# Editing a nanobody against a toprim domain-containing protein

The target was a toprim domain-containing protein from Betaproteobacteria, or possibly one domain of it. The site spanned helices, strands and loops, mixing hydrophobic and charged side chains. All structures and binding effects here were computed rather than measured, and may be mistaken.

Target sequence: ISGQAVHLFPIPENGRLVIAEGIETALAARELYKAYDWGLCATLSANSLANFHFLNGIKEIAIIADNDTPRPVGYRAAYDLAMRAIKQGIKASIWQSKTPGYDALDELNEKKQSDNHFRGQTA

Starting nanobody: QVQLVESGGGLVQAGGSLRLSCAASGFTIDDSWPHWYRQAPGKEREWVAAILTDADYTHYADSVKGRFTISRDNAKNTVYLQMNSLKPEDTAVYYCNVQPIGGFPEDGDYWGQGTQVTVSS

Here is the predicted structure of the unmutated complex.
Amino acid sequence: ISGQAVHLFPIPENGRLVIAEGIETALAARELYKAYDWGLCATLSANSLANFHFLNGIKEIAIIADNDTPRPVGYRAAYDLAMRAIKQGIKASIWQSKTPGYDALDELNEKKQSDNHFRGQTA
Amino acid sequence: QVQLVESGGGLVQAGGSLRLSCAASGFTIDDSWPHWYRQAPGKEREWVAAILTDADYTHYADSVKGRFTISRDNAKNTVYLQMNSLKPEDTAVYYCNVQPIGGFPEDGDYWGQGTQVTVSS
Repeated sequence: ISGQAVHLFPIPENGRLVIAEGIETALAARELYKAYDWGLCATLSANSLANFHFLNGIKEIAIIADNDTPRPVGYRAAYDLAMRAIKQGIKASIWQSKTPGYDALDELNEKKQSDNHFRGQTA
Repeated sequence: QVQLVESGGGLVQAGGSLRLSCAASGFTIDDSWPHWYRQAPGKEREWVAAILTDADYTHYADSVKGRFTISRDNAKNTVYLQMNSLKPEDTAVYYCNVQPIGGFPEDGDYWGQGTQVTVSS
């Protein structure tokens, strides 16, 4: 249902919240960006992302958007949410992989593969 | 070293036009979410306009809608604000704000130093 979210980690006193559509995407973004002092939630759909209800105490949001080329509904949902936040005085940022077709989990997995591959290299 | 440099401000009569520029260096604006903000004397800073990587997806504050146009030129690494039909209440320091997409929030967004726009009646 529109605007609902699963809260994976509570919003701390600093009022910072990471928001993603998918649970795995949200968890990957937290690890990839080391956002352990942020709250974390997943909205489970692009419509729920765009219609996310701002809770009391939110001061900053970071919205995780996929890089689905061409610009898919999920990406524009992230921007719609961010604009709603800005108009209410909430700081908003958008995180997106620069690699087309990647989400934050894809980015994290590639980073782990690169680290493991480098350790196994003989030259 | 990231830097945003605004230019194009000045003194203009009501009804006139100005074009502000925000030249970025130290990163490319291609994967970014540029904004313009303004702050009038004695007032809180207010958001003015935003542009997505898709140049057709723009947003404006109600007070400037229809008069101001935000645009970007990725080849010049520059964001613009075309301000038409200027009013005395548009008098403010205008700030360029650019958020890199794909960067972590602790890396922050970037702010320019601002450019003064003064609209006389």

Each step edited the working design, the best one so far, and was compared with it.

## Step 1: D31W, W33M, D109E

D31W, W33M and D109E were predicted to be harmless, without benefit, and were not kept. In CDR1, Met33 retained target Tyr79 and Ile94 but lost the tryptophan's contacts with Ala82, Met83 and Ile86. In CDR3, Glu109 lacked aspartate's salt bridge to target Lys91. Trp31 may have compensated by reaching target Gln96 and Ser97.

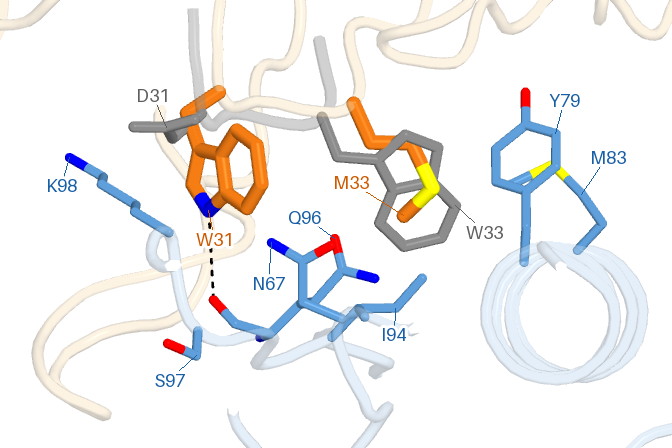
W33M and D31W near target Tyr79, Ile94 and Gln96, with old side chains gray, new ones orange and target residues blue. Only one of the repeated predictions is pictured each time, with dashes for its possible hydrogen bonds; the text counts only contacts that most of the models share.

## Step 2: T53G, Q99N

T53G and Q99N had a neutral predicted effect and were set aside. CDR2's Thr53 had only grazed target Tyr75. In CDR3, the shorter Asn99 lost glutamine's hydrogen bond to the target Ala92 backbone, suggesting that bond was dispensable here.

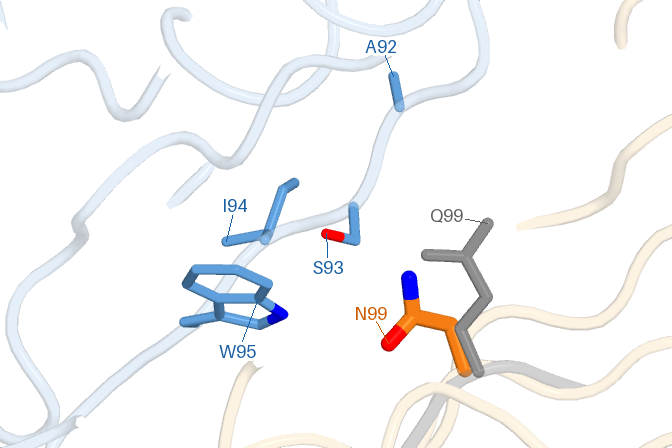
Q99N beside target Ala92 and Ser93.

## Step 3: W33M, T53Y, I101Y

W33M, T53Y and I101Y were predicted to weaken binding and were dropped. Binder Trp33 had covered a broad hydrophobic patch, and Ile101 in CDR3 had rested against target Ile94, Trp95 and Gln96. The variant could not be placed reliably, so contacts could not explain the loss.

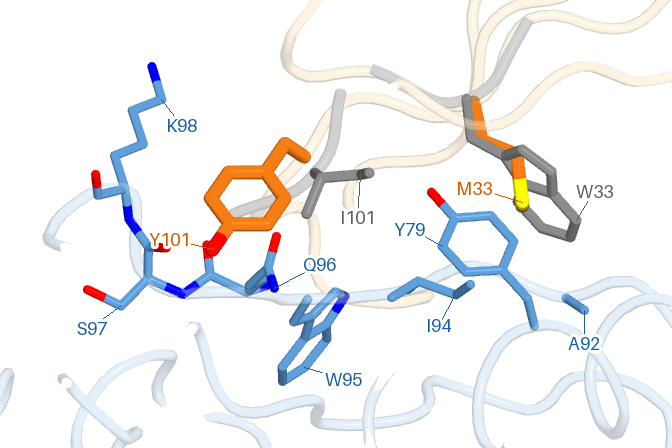
W33M and I101Y laid onto the earlier design's pose, near target Tyr79, Ile94 and Trp95.

## Step 4: W33V, H59W, P105A

With W33V, H59W and P105A, the modelled interface deteriorated sharply, and the edits were discarded. Binder His59 had contacted target Met83, and Pro105 had met target Trp38 and Trp95. Shrinking two packing residues while enlarging another may have spoiled the fit, but no dependable pose emerged.

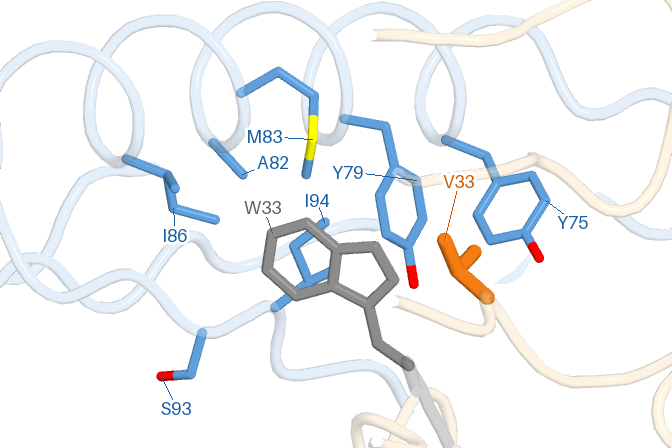
W33V near target Tyr79, Met83 and Ile86.

## Step 5: G103F, D107E

The predicted effect of G103F and D107E was positive, and both CDR3 edits entered the working design. Phe103 only brushed target Trp95, as glycine had, while the longer Glu107 just reached target Tyr33. Such faint contacts did not explain the gain.

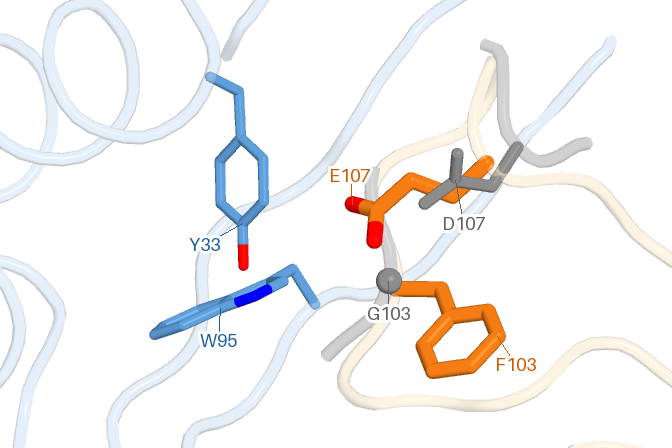
G103F and D107E with target Tyr33 and Trp95.

## Step 6: A50Y, I51A, E106D

A50Y, I51A and E106D were predicted to be very harmful and were rejected. In CDR2, Ala50 had sat against target Met83, perhaps leaving no room for tyrosine, while Ile51 had skimmed target Tyr79. Binder Glu106 had formed a salt bridge with target Arg16. The variant's placement was too uncertain to establish a cause.

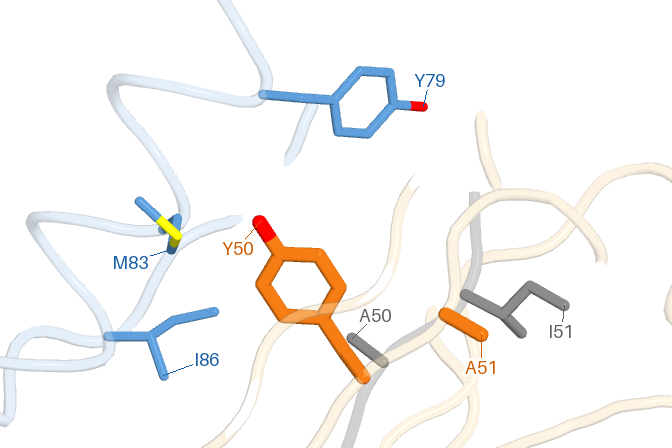
A50Y and I51A near target Tyr79, Met83 and Ile86.

## Step 7: L52F, F104Y

L52F and F104Y left predicted binding about the same, so the working design stood. In CDR2, Phe52 exchanged target Tyr75 for Met83. In CDR3, Phe104 had occupied a hydrophobic pocket of target Val18, Tyr33, Ala35, Trp38 and Ala62, whereas Tyr104 lay against target Trp95. The contacts did not explain why this cost so little.

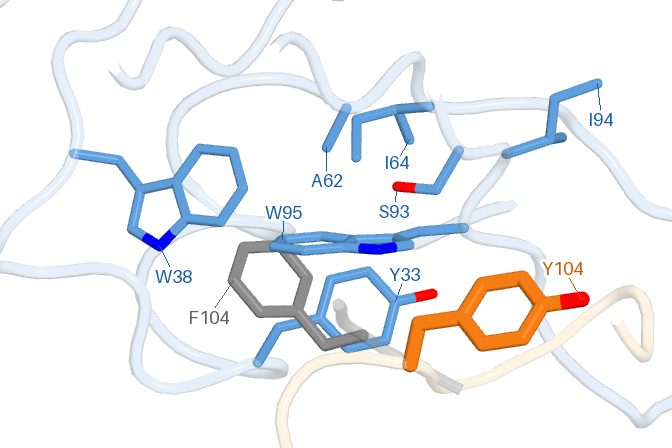
F104Y with target Tyr33, Trp38 and Trp95.

## Step 8: W33Y, D54Q

W33Y and D54Q had a negative predicted effect and were not adopted. The smaller ring at binder position 33 kept target Ala82 and Ile94 but lost Tyr79, Met83 and Ile86. Neutral Gln54 in CDR2 gave up aspartate's salt bridge to target Arg76. Either loss could have loosened the hold on the helix.

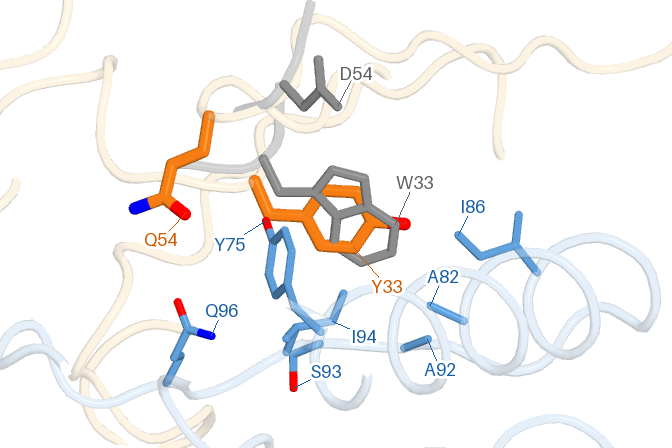
W33Y and D54Q near target Tyr75, Ala82 and Ile94.

## Step 9: Y57F, E106P, E107D

After Y57F, E106P and E107D, the modelled interface held level, and nothing was carried forward. In CDR2, Phe57 still lay against target Arg76 and Tyr79. It lost tyrosine's hydrogen bond to target Asp80 but gained one from its backbone to Tyr79. Pro106 removed both an attraction to target Arg16 and a repulsion from target Asp37, which may have cancelled. Asp107 withdrew from target Tyr33.

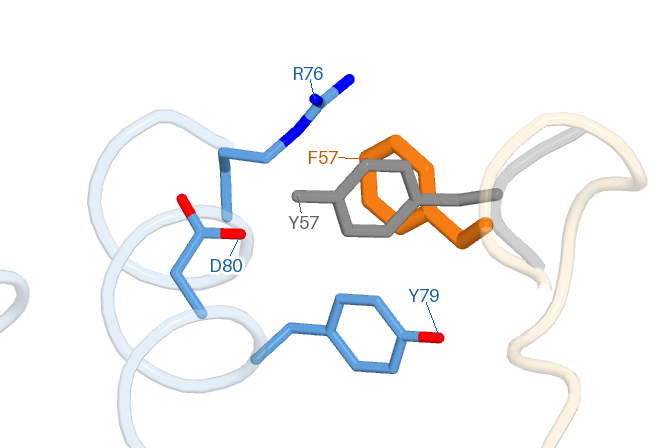
Y57F beside target Arg76, Tyr79 and Asp80.

## Step 10: L52V, F104I, P105N

L52V, F104I and P105N made little predicted difference and were left out. Binder Ile104 stayed in the pocket and reached target Ile64, suggesting that an aliphatic side chain could serve there. Val52 lost target Tyr75, and Asn105 lost proline's packing against target Trp38 and Ala62, without evident net cost.

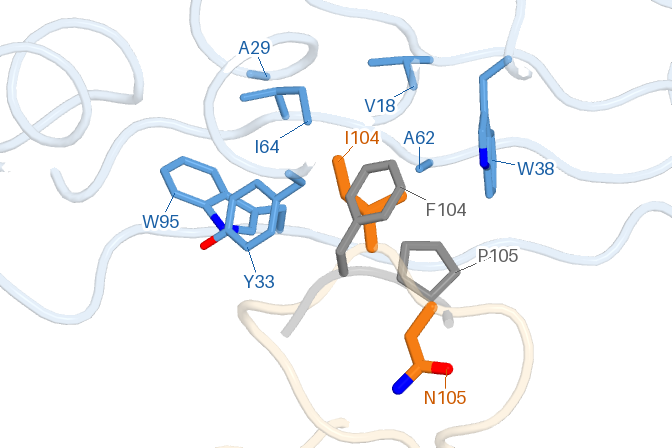
F104I and P105N among target Tyr33, Trp38, Ala62 and Ile64.

## Step 11: L52D, T58I, G102H

L52D, T58I and G102H were predicted to strengthen binding and joined the working design. In CDR3, His102 kept glycine's backbone hydrogen bond to target Trp95, added a bond to the Gln96 backbone and leaned on Lys98. Binder Asp52 replaced packing against target Tyr75 with a hydrogen bond, while position 58 made no lasting contact. The new polar contacts plausibly helped, though no edit was tested alone.

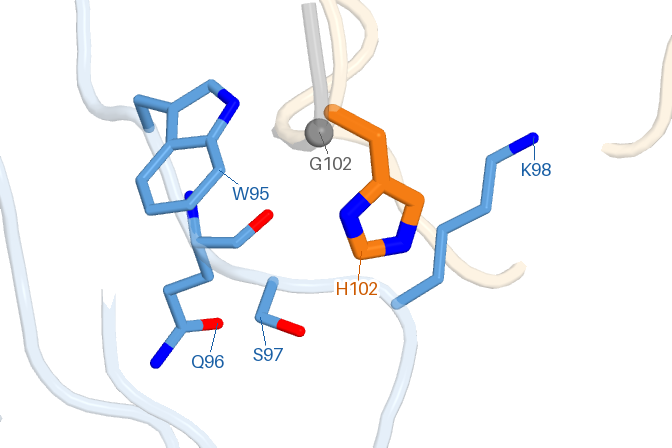
G102H beside target Trp95, Gln96 and Lys98.

## Step 12: Y57A, P105A, E107L

Y57A, P105A and E107L had a strongly negative predicted effect and were discarded. Binder Ala57 lost the ring's contacts with target Tyr75 and Arg76, and Ala105 disengaged. Leu107 settled against target Tyr33, Trp38 and Trp95, but the pose shifted and Phe104 lost target Val18 and Ala35. The added hydrophobic contact apparently could not offset the disruption.

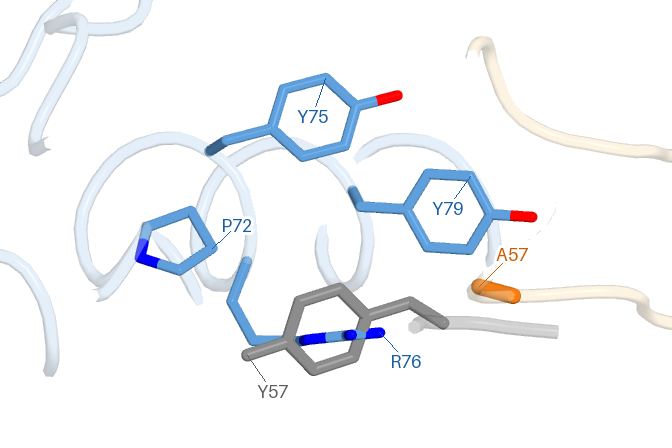
Y57A near target Tyr75, Arg76 and Tyr79.

## Step 13: W33I, T53W

W33I and T53W were predicted to weaken binding greatly, and neither was kept. Like methionine earlier, binder Ile33 missed target Ala82, Met83 and Ile86. Bulky Trp53 rested on target Tyr75, which lost its hydrogen bonds with binder positions 52 and 53. The packing and polar losses may have compounded.

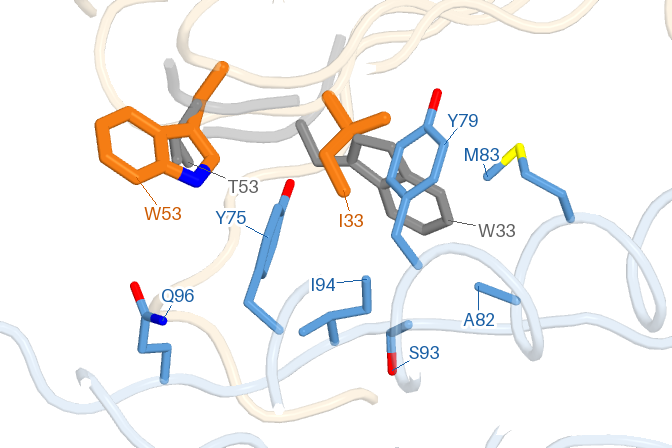
W33I and T53W with target Tyr75, Tyr79 and Ile94.

## Step 14: T53V, P100L, E106P

With T53V, P100L and E106P, the modelled interface improved, and this became the working design. Val53, similar in size to threonine, traded a hydrogen bond for packing against target Tyr75. Leu100, like proline, only grazed target Ile94. Pro106 shed the charge near target Asp37 and Arg16, and binder Tyr57 gained a hydrogen bond to target Arg76. E106P had also appeared in neutral step 9, so its share remained unclear.

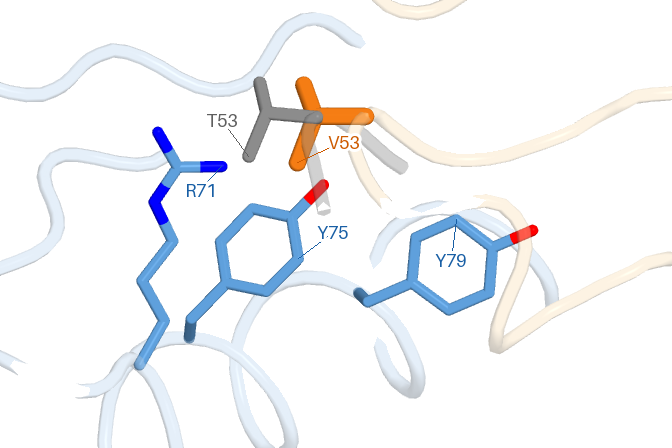
T53V near target Arg71, Tyr75 and Tyr79.

## Step 15: D31T, I58L, F104Y

D31T, I58L and F104Y were predicted to be harmful and were dropped. Binder positions 31 and 58 had little or no target contact either way. Tyr104 hydrogen-bonded to target Trp38 but lost Val18, Ala62 and Ile64. Its hydroxyl may have suited the nonpolar pocket poorly, although step 7 had tolerated it in another background.

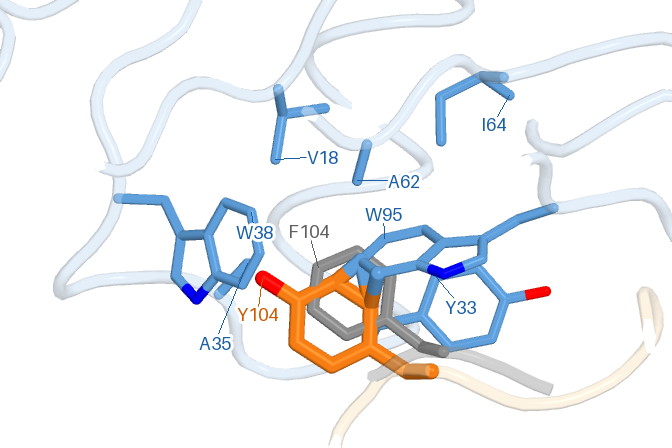
F104Y among target Val18, Trp38, Ala62 and Ile64.

## Step 16: H35G, Y57I, I58A

Predicted binding was essentially unchanged by H35G, Y57I and I58A, which were not retained. Binder Ile57 preserved packing against target Arg76 and Tyr79 without tyrosine's hydrogen bond to Arg76. A new salt bridge from binder Asp52 to that arginine may have compensated. Binder positions 35 and 58 lost only glancing contacts.

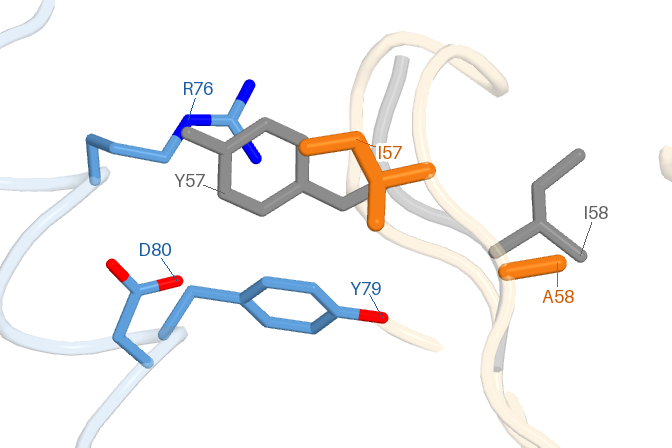
Y57I and I58A beside target Arg76, Tyr79 and Asp80.

## Step 17: Y57R, I101D, F104Y

Y57R, I101D and F104Y made the modelled interface deteriorate severely and were rejected. Binder Arg57 formed a salt bridge with target Asp80 but brought positive charge near Arg76. Asp101 lost isoleucine's backbone pairing with target Gln96, and neighbouring His102 lost its bonds to the target backbone. Tyr104 retained only target Tyr33. Repulsion and a loosened CDR3 probably both contributed.

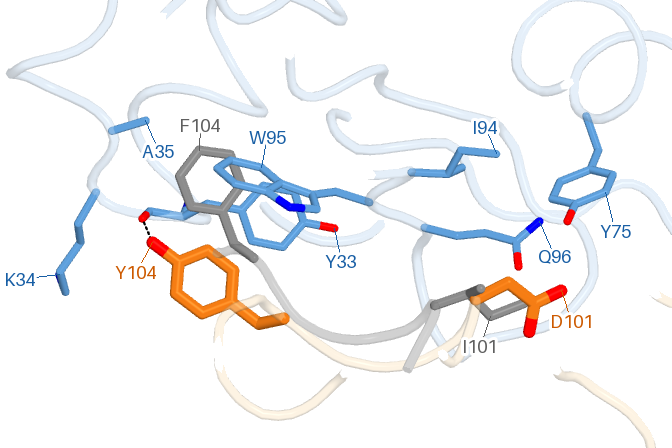
F104Y and I101D near target Tyr33, Ile94 and Gln96.

## Step 18: Q99N, P105Y, D109A

For Q99N, P105Y and D109A the predicted effect was negative, so the working design stayed. Binder Asn99 again lost the bond to target Ala92, and Ala109 could not pair with target Lys91. Tyr105 reached target Arg16 and Glu60 but left Ala62 and Ser93. Similar losses had been tolerated separately, so their combination or tyrosine's bulk may have mattered.

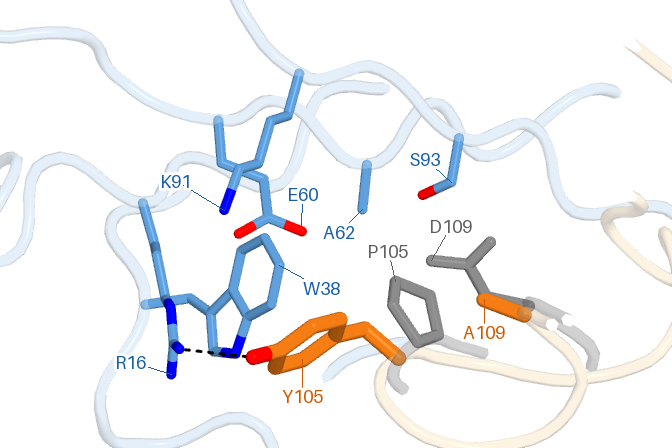
P105Y and D109A with target Arg16, Trp38 and Lys91.

## The final design: L52D, T53V, T58I, P100L, G102H, G103F, E106P, D107E

The best design came from step 14 and included the edits of steps 5 and 11. Its predicted binding was far better than the starting nanobody's, and its interface was modelled confidently.

Final nanobody: QVQLVESGGGLVQAGGSLRLSCAASGFTIDDSWPHWYRQAPGKEREWVAAIDVDADYIHYADSVKGRFTISRDNAKNTVYLQMNSLKPEDTAVYYCNVQLIHFFPPEGDYWGQGTQVTVSS

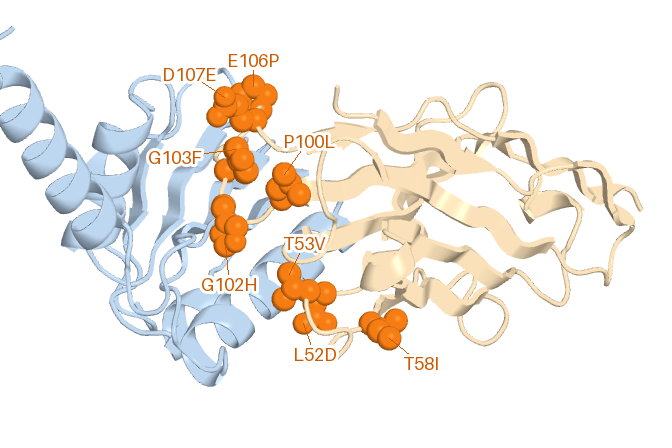
The final complex, with the target pale blue, the binder pale orange and side chains that differ from the start as orange spheres.

## What the target wanted from a binder

The predictions favored broad hydrophobic coverage around target Tyr79, Met83 and Ile86, supplied by binder Trp33, framework Trp47 and the small Ala50. Nearby, they favored an uncharged packing residue at binder position 57, where tyrosine, phenylalanine and isoleucine all served. Compact Asp52 and Val53 each arrived in an improved variant.

In CDR3, the predictions favored a nonpolar residue at 104, phenylalanine or isoleucine, in the pocket by target Tyr33 and Trp38. Binder Pro105 packed alongside, while Ile101 and His102 hydrogen-bonded to the target backbone around Gln96. The polar contacts of binder Gln99 and Asp109 seemed more expendable.

The predictions argued against shrinking binder Trp33, placing large aromatics at 50 or 53, putting alanine or arginine at 57, aspartate or tyrosine at 101, tyrosine at 104, or alanine or tyrosine at 105. These remained inferences from combined edits, and both W33M and F104Y were tolerated once.